# A helical minibinder on an HMA domain

Our starting design is an 87-residue minibinder that rests its third and fourth helices against an HMA domain-containing protein from an unclassified Mucilaginibacter.

Target sequence: MKQVEIFKTNICNANQSDQVIQLLSERFQEYKANFDLDDCDQILRIETAFGVINNAKIKQLLASAGYFCQELPD

Starting binder: QELERMSAAEYAAATRAINRIGPESVRRYFRAILRALRNGTSVARIRVSRAMRQELGRRLRRLRRQGYRDPVGRRALQRIVRAYRRL

Every structure and ranking here comes from computation, and none has been checked by experiment.

From helix 3, the binder's Arg61 and Arg64 form salt bridges with target Asp36 and Asp39, while its Arg53 sits near the like charges of target Lys2 and Arg45. From helix 4, Arg85 lies across target Ile6 and Ile43 and pairs with Asp39 and Asp41, and Arg86 touches target Val4, Ile6 and Asp74. The binder's terminal Leu87 makes backbone hydrogen bonds with target Lys2 and Arg45.

We compare each variant with the incumbent, the best design so far. Mutations always refer to the binder.

## p.Arg86Thr

With p.Arg86Thr, in helix 4, the design ranks worse. The arginine hydrogen-bonds to the backbone of target Val4 and rests on Ile6 and Asp74. The threonine variant has no reliable pose, so we can only infer that a short, neutral side chain cannot do that work.

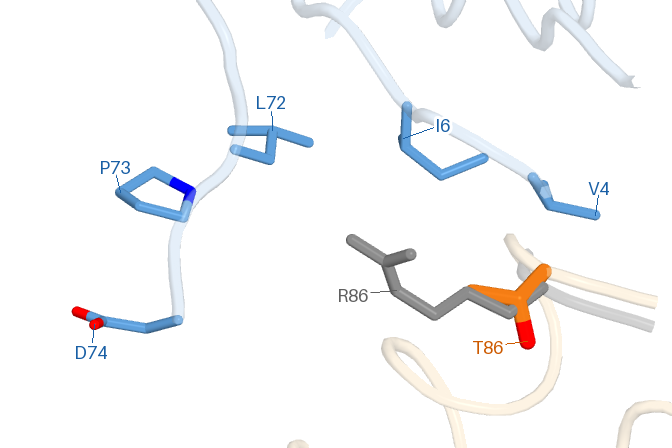
p.Arg86Thr beside target Val4, Ile6 and Asp74, with the old side chain gray, the new one orange and target residues blue. Each close-up shows one of several predicted models, with close polar atoms joined by dashes; the text goes by what most predictions agree on, which may be fewer bonds.

## p.Arg86Ser

The p.Arg86Ser variant also ranks worse, again with an uncertain placement. Serine lacks threonine's branch, so branching alone is unlikely to be the trouble. Both give up arginine's reach and charge, and the starting design stays.

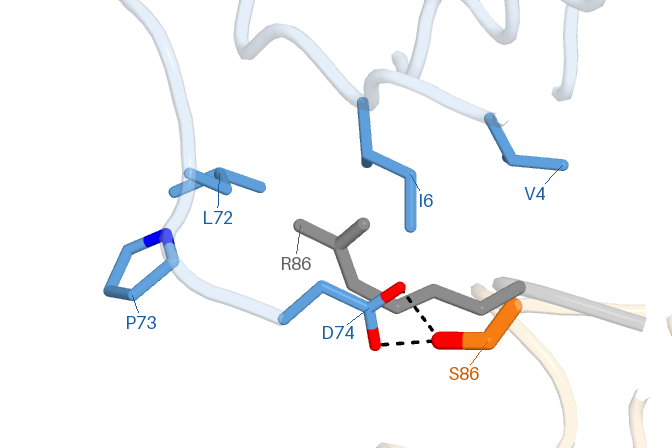
p.Arg86Ser with target Val4, Ile6 and Asp74.

## p.Arg85His

Next door, p.Arg85His ranks better and becomes the incumbent. Histidine gives up the salt bridges to target Asp39 and Asp41, but hydrogen-bonds to Asp36, packs against Asp36 and Ile43, and keeps the backbone bond to Arg45.

The binder shifts: its Arg82 picks up target Ile6 and Asp41, its Arg64 replaces Arg61 at Asp36, and its Arg53 leaves target Lys2. A compact polar ring seems to suit this partly greasy, partly acidic spot.

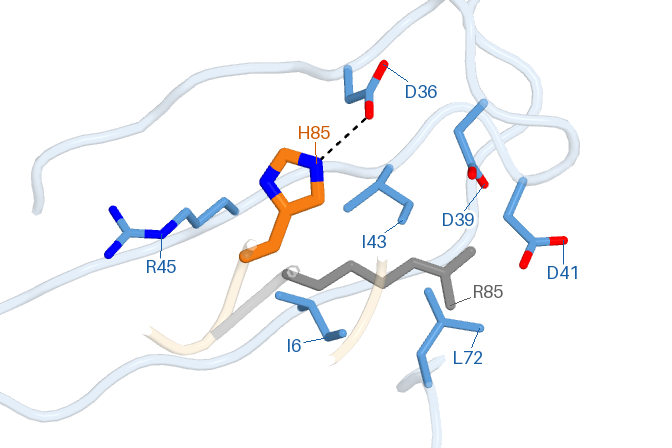
p.Arg85His among target Ile6, Asp36, Asp39, Asp41, Ile43 and Arg45.

## p.Val48Ile

The ranking hardly moves with p.Val48Ile. Neither side chain in this binder loop makes lasting contact with the target, so the extra carbon has little to offer, and we keep valine.

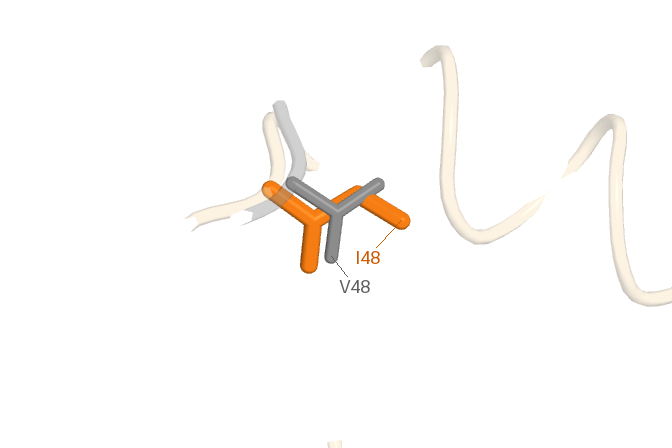
p.Val48Ile, with no target residue near enough to draw.

## p.Gln78Arg

Back in helix 4, p.Gln78Arg ranks better and is carried forward. Glutamine hydrogen-bonds to target Asp41. In a shifted pose, arginine instead lies along target Leu72 and Pro73 and bonds to the backbone of Pro73 and Asp74. Its long, positive side chain plausibly suits this acidic tail.

The binder's Arg61 regains target Asp36 as Arg64 and His85 lose their polar links to it. Binder Arg82 lets go of Asp41, and binder Glu4 comes close to the like charge of target Asp74.

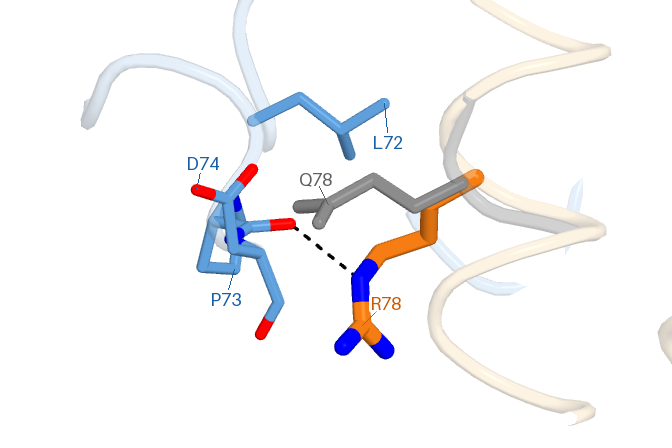
p.Gln78Arg near target Leu72, Pro73 and Asp74, with the old binder laid onto the new pose.

## p.Leu3Ile

Introducing p.Leu3Ile leaves the ranking about level. In the binder's N-terminal loop, neither isomer settles against the target, and the incumbent stands.

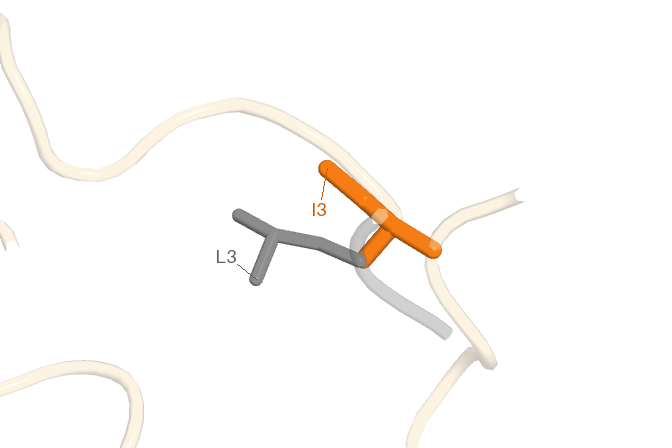
p.Leu3Ile, with no target residue within drawing range.

## p.Arg61Tyr

In helix 3, p.Arg61Tyr ranks worse. Arginine packs against target Asp36, Asp38 and Asp39 and forms a salt bridge with Asp36. Tyrosine still touches Asp38 and Asp39 but loses Asp36 altogether. A neutral ring is probably a poor substitute for a positive charge among these carboxylates.

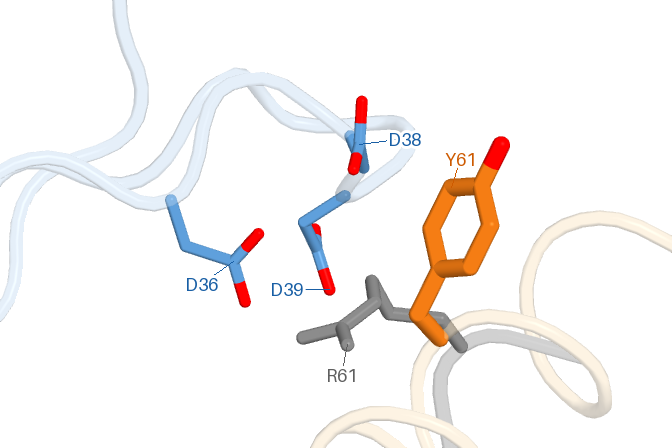
p.Arg61Tyr beside target Asp36, Asp38 and Asp39.

## p.Arg61Ile/p.Arg78Val/p.Arg82Tyr

Together, p.Arg61Ile/p.Arg78Val/p.Arg82Tyr rank far worse, and no dependable pose emerges. In the incumbent, Arg61 pairs with target Asp36, Arg78 lies along the target's tail, and Arg82 binds the Leu72 backbone and pairs with Asp74. Removing so much positive charge opposite an acidic surface is a likely cause, though we cannot single out any mutation.

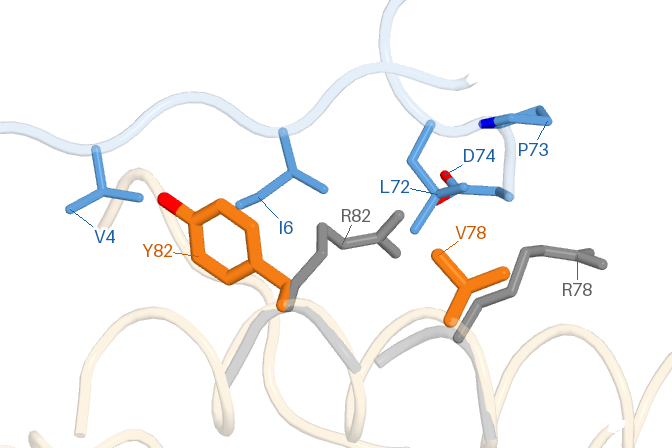
p.Arg78Val and p.Arg82Tyr near target Leu72, Pro73 and Asp74, with the variant laid onto the earlier pose.

## p.Arg64Trp

The design ranks far worse with p.Arg64Trp. This helix 3 arginine bridges target Asp39 and Asp41 and leans on Cys40, whereas the tryptophan variant cannot be placed with confidence. A bulky, rigid ring may fit this polar loop badly, but we cannot separate that from the loss of charge.

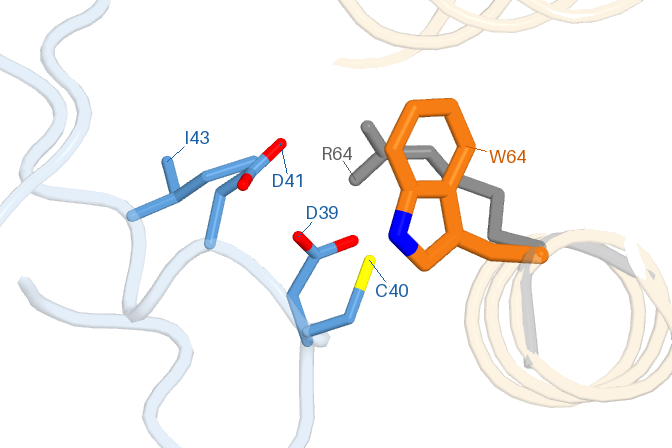
p.Arg64Trp by target Asp39, Cys40 and Asp41, with the variant laid onto the earlier pose.

## p.Glu4Pro

Near the binder's N-terminus, p.Glu4Pro ranks far better and takes over as incumbent. Glutamate sits close to target Asp74, negative against negative, while proline makes no persistent contact. The binder's Gln1 now touches target Gln3 and bonds to the Val4 backbone, and its Arg82 packs against Leu72.

Relief of repulsion is the natural reading, although proline may also help by restricting the loop. A residue can evidently improve a design without touching the target.

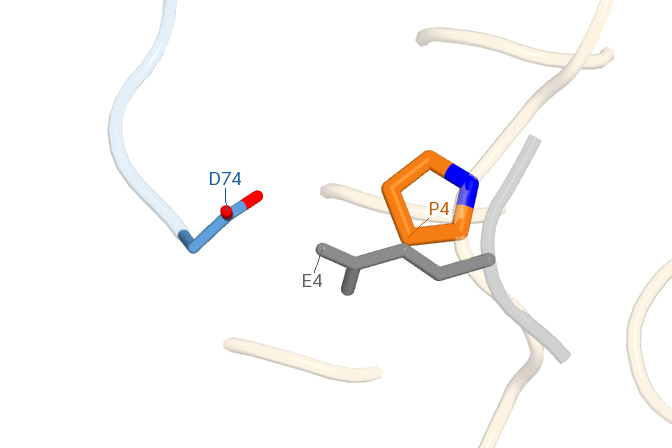
p.Glu4Pro and target Asp74.

## p.Leu3Ile/p.Gly22Ala/p.Arg64Gln

The combination p.Leu3Ile/p.Gly22Ala/p.Arg64Gln ranks better, and all three mutations are kept. Ile3 now rests on target Asp74, loop position 22 stays clear of the target, and Gln64 only grazes Asp39, giving up the arginine's salt bridges.

As the pose shifts, binder Arg78 takes over target Asp39 and Asp41. Binder Gln1 loses its contacts, Arg61 leaves target Asp38, and Arg53 approaches the like charge of target Arg45. No mutation can claim the gain alone, and p.Leu3Ile made little difference on an earlier incumbent. Still, position 64 can apparently do without its charge when another arginine serves the loop.

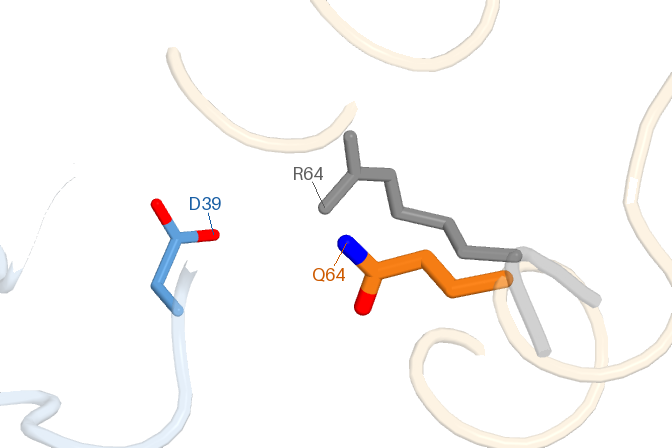
p.Arg64Gln and target Asp39, with the old binder laid onto the new pose.

## p.Arg78Ser

With p.Arg78Ser, the variant ranks far worse. The salt bridges to target Asp39 and Asp41 vanish, and serine finds no stable partner. Binder Arg82 and Arg86 also lose backbone bonds to target Asp74 and Pro73, respectively. Arginine's length and charge here seem to steady much of helix 4.

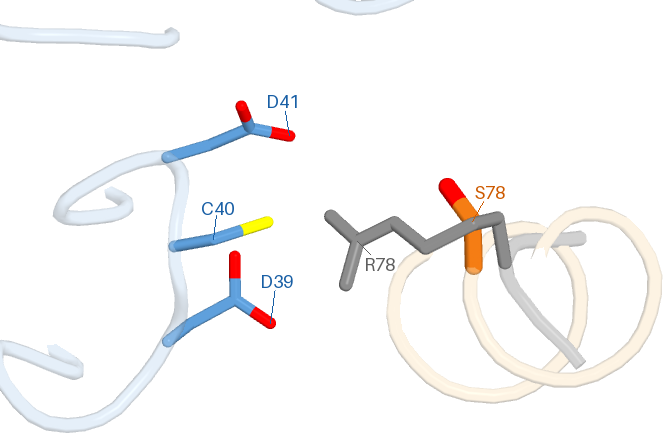
p.Arg78Ser beside target Asp39, Cys40 and Asp41.

## p.Glu2Gly/p.Val81Asn/p.Arg86Trp

Applied together, p.Glu2Gly/p.Val81Asn/p.Arg86Trp rank far worse. Loop position 2 stays off the target. In helix 4, Val81 only brushes target Asp39 and Ile43, while Asn81 hydrogen-bonds to Asp36 and Asp39. Trp86 covers target Val4, Ile6 and Asp74, but lacks arginine's salt bridge to Asp74 and its backbone bonds to Leu72 and Pro73.

The pose moves, binder Arg82 displaces Arg78 at the acidic loop, and Ile3 leaves target Asp74. Losing Arg86 is a reasonable suspect, but this variant does not isolate it.

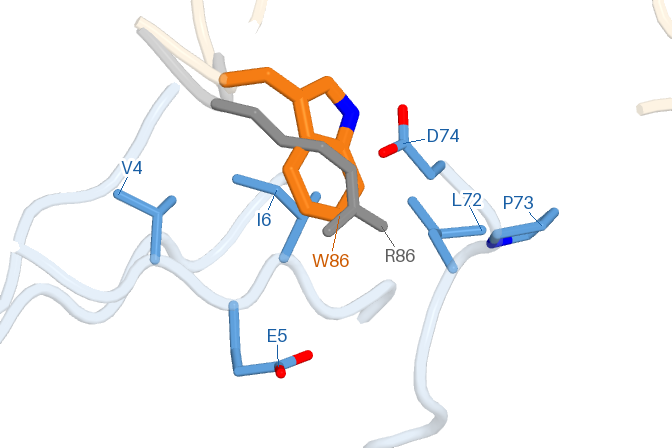
p.Arg86Trp with target Val4, Ile6, Leu72, Pro73 and Asp74.

## p.Arg79Gln

Another helix 4 mutation, p.Arg79Gln, ranks far worse. Arginine packs against target Asp74 and bonds to its backbone, and glutamine does neither. Binder Arg82 gains a salt bridge to target Asp41 but releases Leu72, Pro73 and Asp74. This suggests that the arginines hold the target's tail cooperatively.

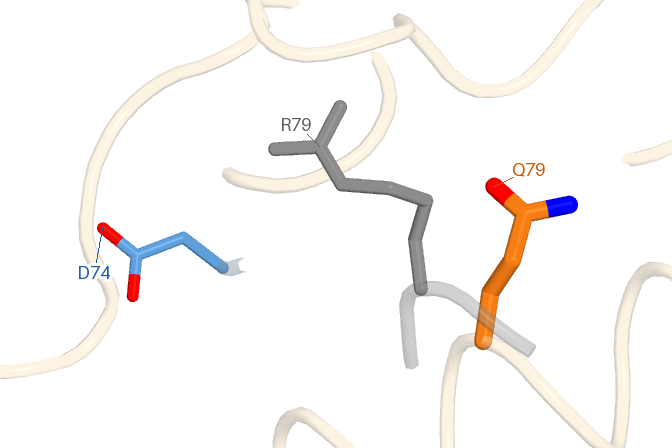
p.Arg79Gln beside target Asp74.

## p.His85Arg

The reversion p.His85Arg ranks far worse. Arginine keeps the packing on target Ile6 and Ile43 and recovers its salt bridges to Asp39 and Asp41, but histidine's links to Asp36 and Arg45 go. Binder Arg78 loses those same loop aspartates, and Arg79 loses its bond to target Asp74.

New contacts from binder Ala44 to target Met1 and from Arg86 to Val4 do not compensate. Arg85 appears to compete with Arg78, so more positive charge does not automatically help.

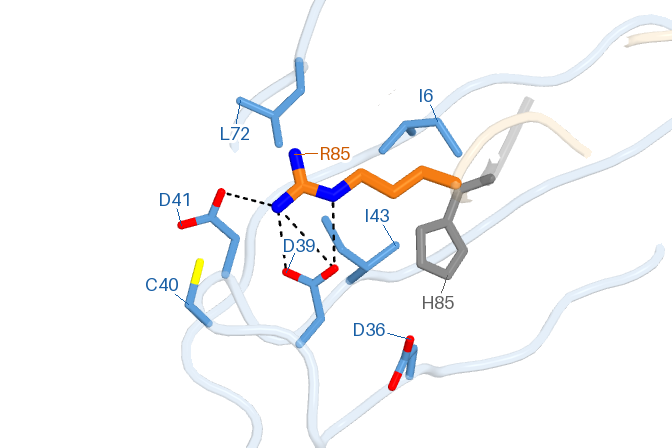
p.His85Arg among target Ile6, Asp36, Asp39, Asp41 and Ile43.

## p.Arg86Lys

The p.Arg86Lys variant ranks worse. Lysine keeps the salt bridge to target Asp74 and packs on Val4 and Ile6, but misses the backbone bonds to Leu72 and Pro73. Binder Arg82 loses its bond to Asp74 too. Charge alone seems insufficient: arginine's broad guanidinium group can donate hydrogen bonds in ways that lysine's amine cannot.

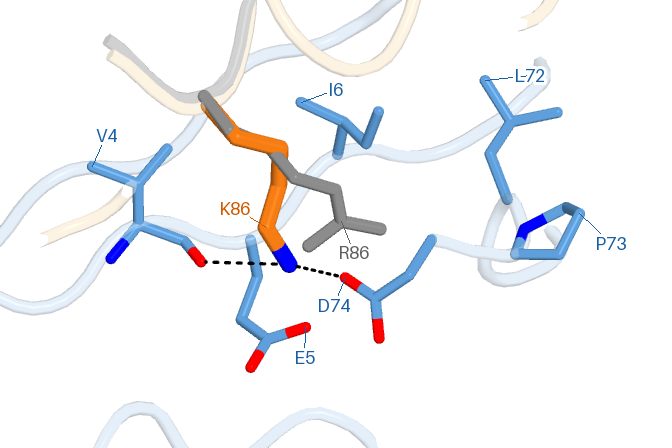
p.Arg86Lys with target Val4, Ile6, Leu72, Pro73 and Asp74.

## p.Ala17Leu

In helix 1, p.Ala17Leu ranks about the same as the incumbent. Neither residue engages the target, so the added bulk has no evident role at the interface, and alanine stays.

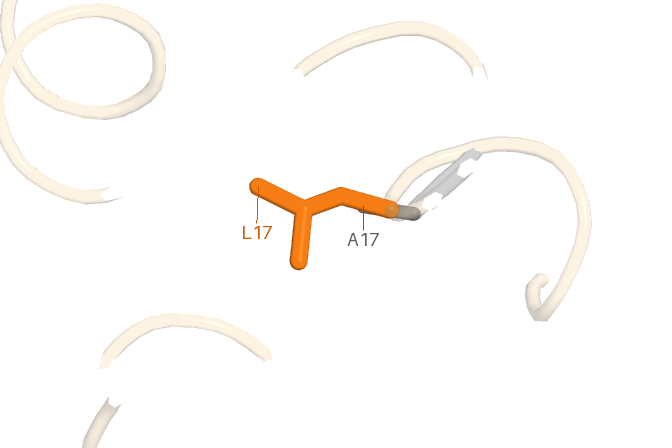
p.Ala17Leu, with no target residue close enough to show.

## p.Arg86Tyr

Substituting p.Arg86Tyr gives a design that ranks far worse, with no trustworthy pose. Tyrosine has size and a hydroxyl, but presumably cannot match arginine's combination of packing on target Ile6, pairing with Asp74 and bonding to the Leu72 and Pro73 backbone.

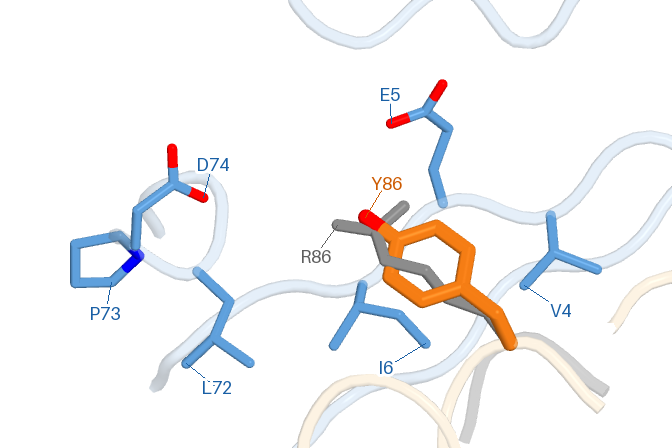
p.Arg86Tyr near target Ile6, Leu72, Pro73 and Asp74.

## The resulting design

The best design overall carries p.Leu3Ile/p.Glu4Pro/p.Gly22Ala/p.Arg64Gln/p.Gln78Arg/p.Arg85His. It ranks far better than the start, and its interface is predicted with confidence.

Final binder: QEIPRMSAAEYAAATRAINRIAPESVRRYFRAILRALRNGTSVARIRVSRAMRQELGRRLRRLQRQGYRDPVGRRALRRIVRAYHRL

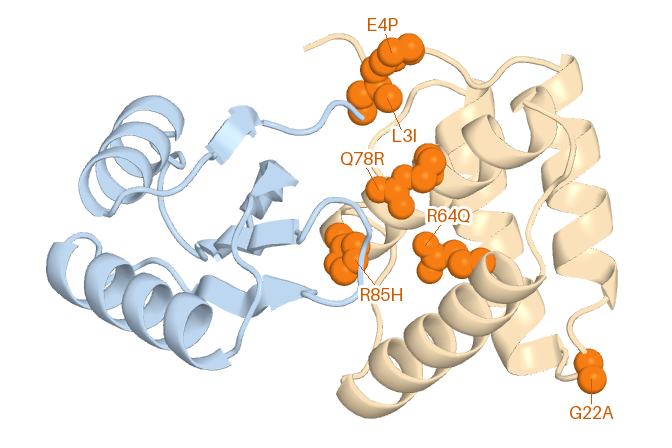
The final complex, with the target pale blue, the binder pale orange and side chains that differ from the start as orange spheres.

## What this target wants

The predictions favor an interface carried by helix 4. Binder position 78 calls for arginine, long and positive enough to pair with target Asp39 and Asp41. Position 85 prefers compact histidine, which sits on target Ile6 and Ile43 and hydrogen-bonds to Asp36.

Arginines at binder positions 79, 82 and 86 hold the target's tail, Leu72 to Asp74, through packing and backbone hydrogen bonds, with Arg86 adding a salt bridge. The case is clearest at 79 and 86, since 82 changes only alongside other mutations. At the edges, binder Ile3 rests on target Asp74, and binder Leu87 makes backbone bonds with target Lys2 and Arg45.

The predictions disfavor an acidic binder residue near target Asp74, tyrosine at binder position 61 or tryptophan at 64 facing the aspartates, and a competing arginine at 85. They also disfavor trading the arginines at 78, 79 or 86 for shorter or neutral side chains, and at 86 even lysine falls short. Hydrophobic swaps away from the interface, as at 17 and 48, make little predicted difference.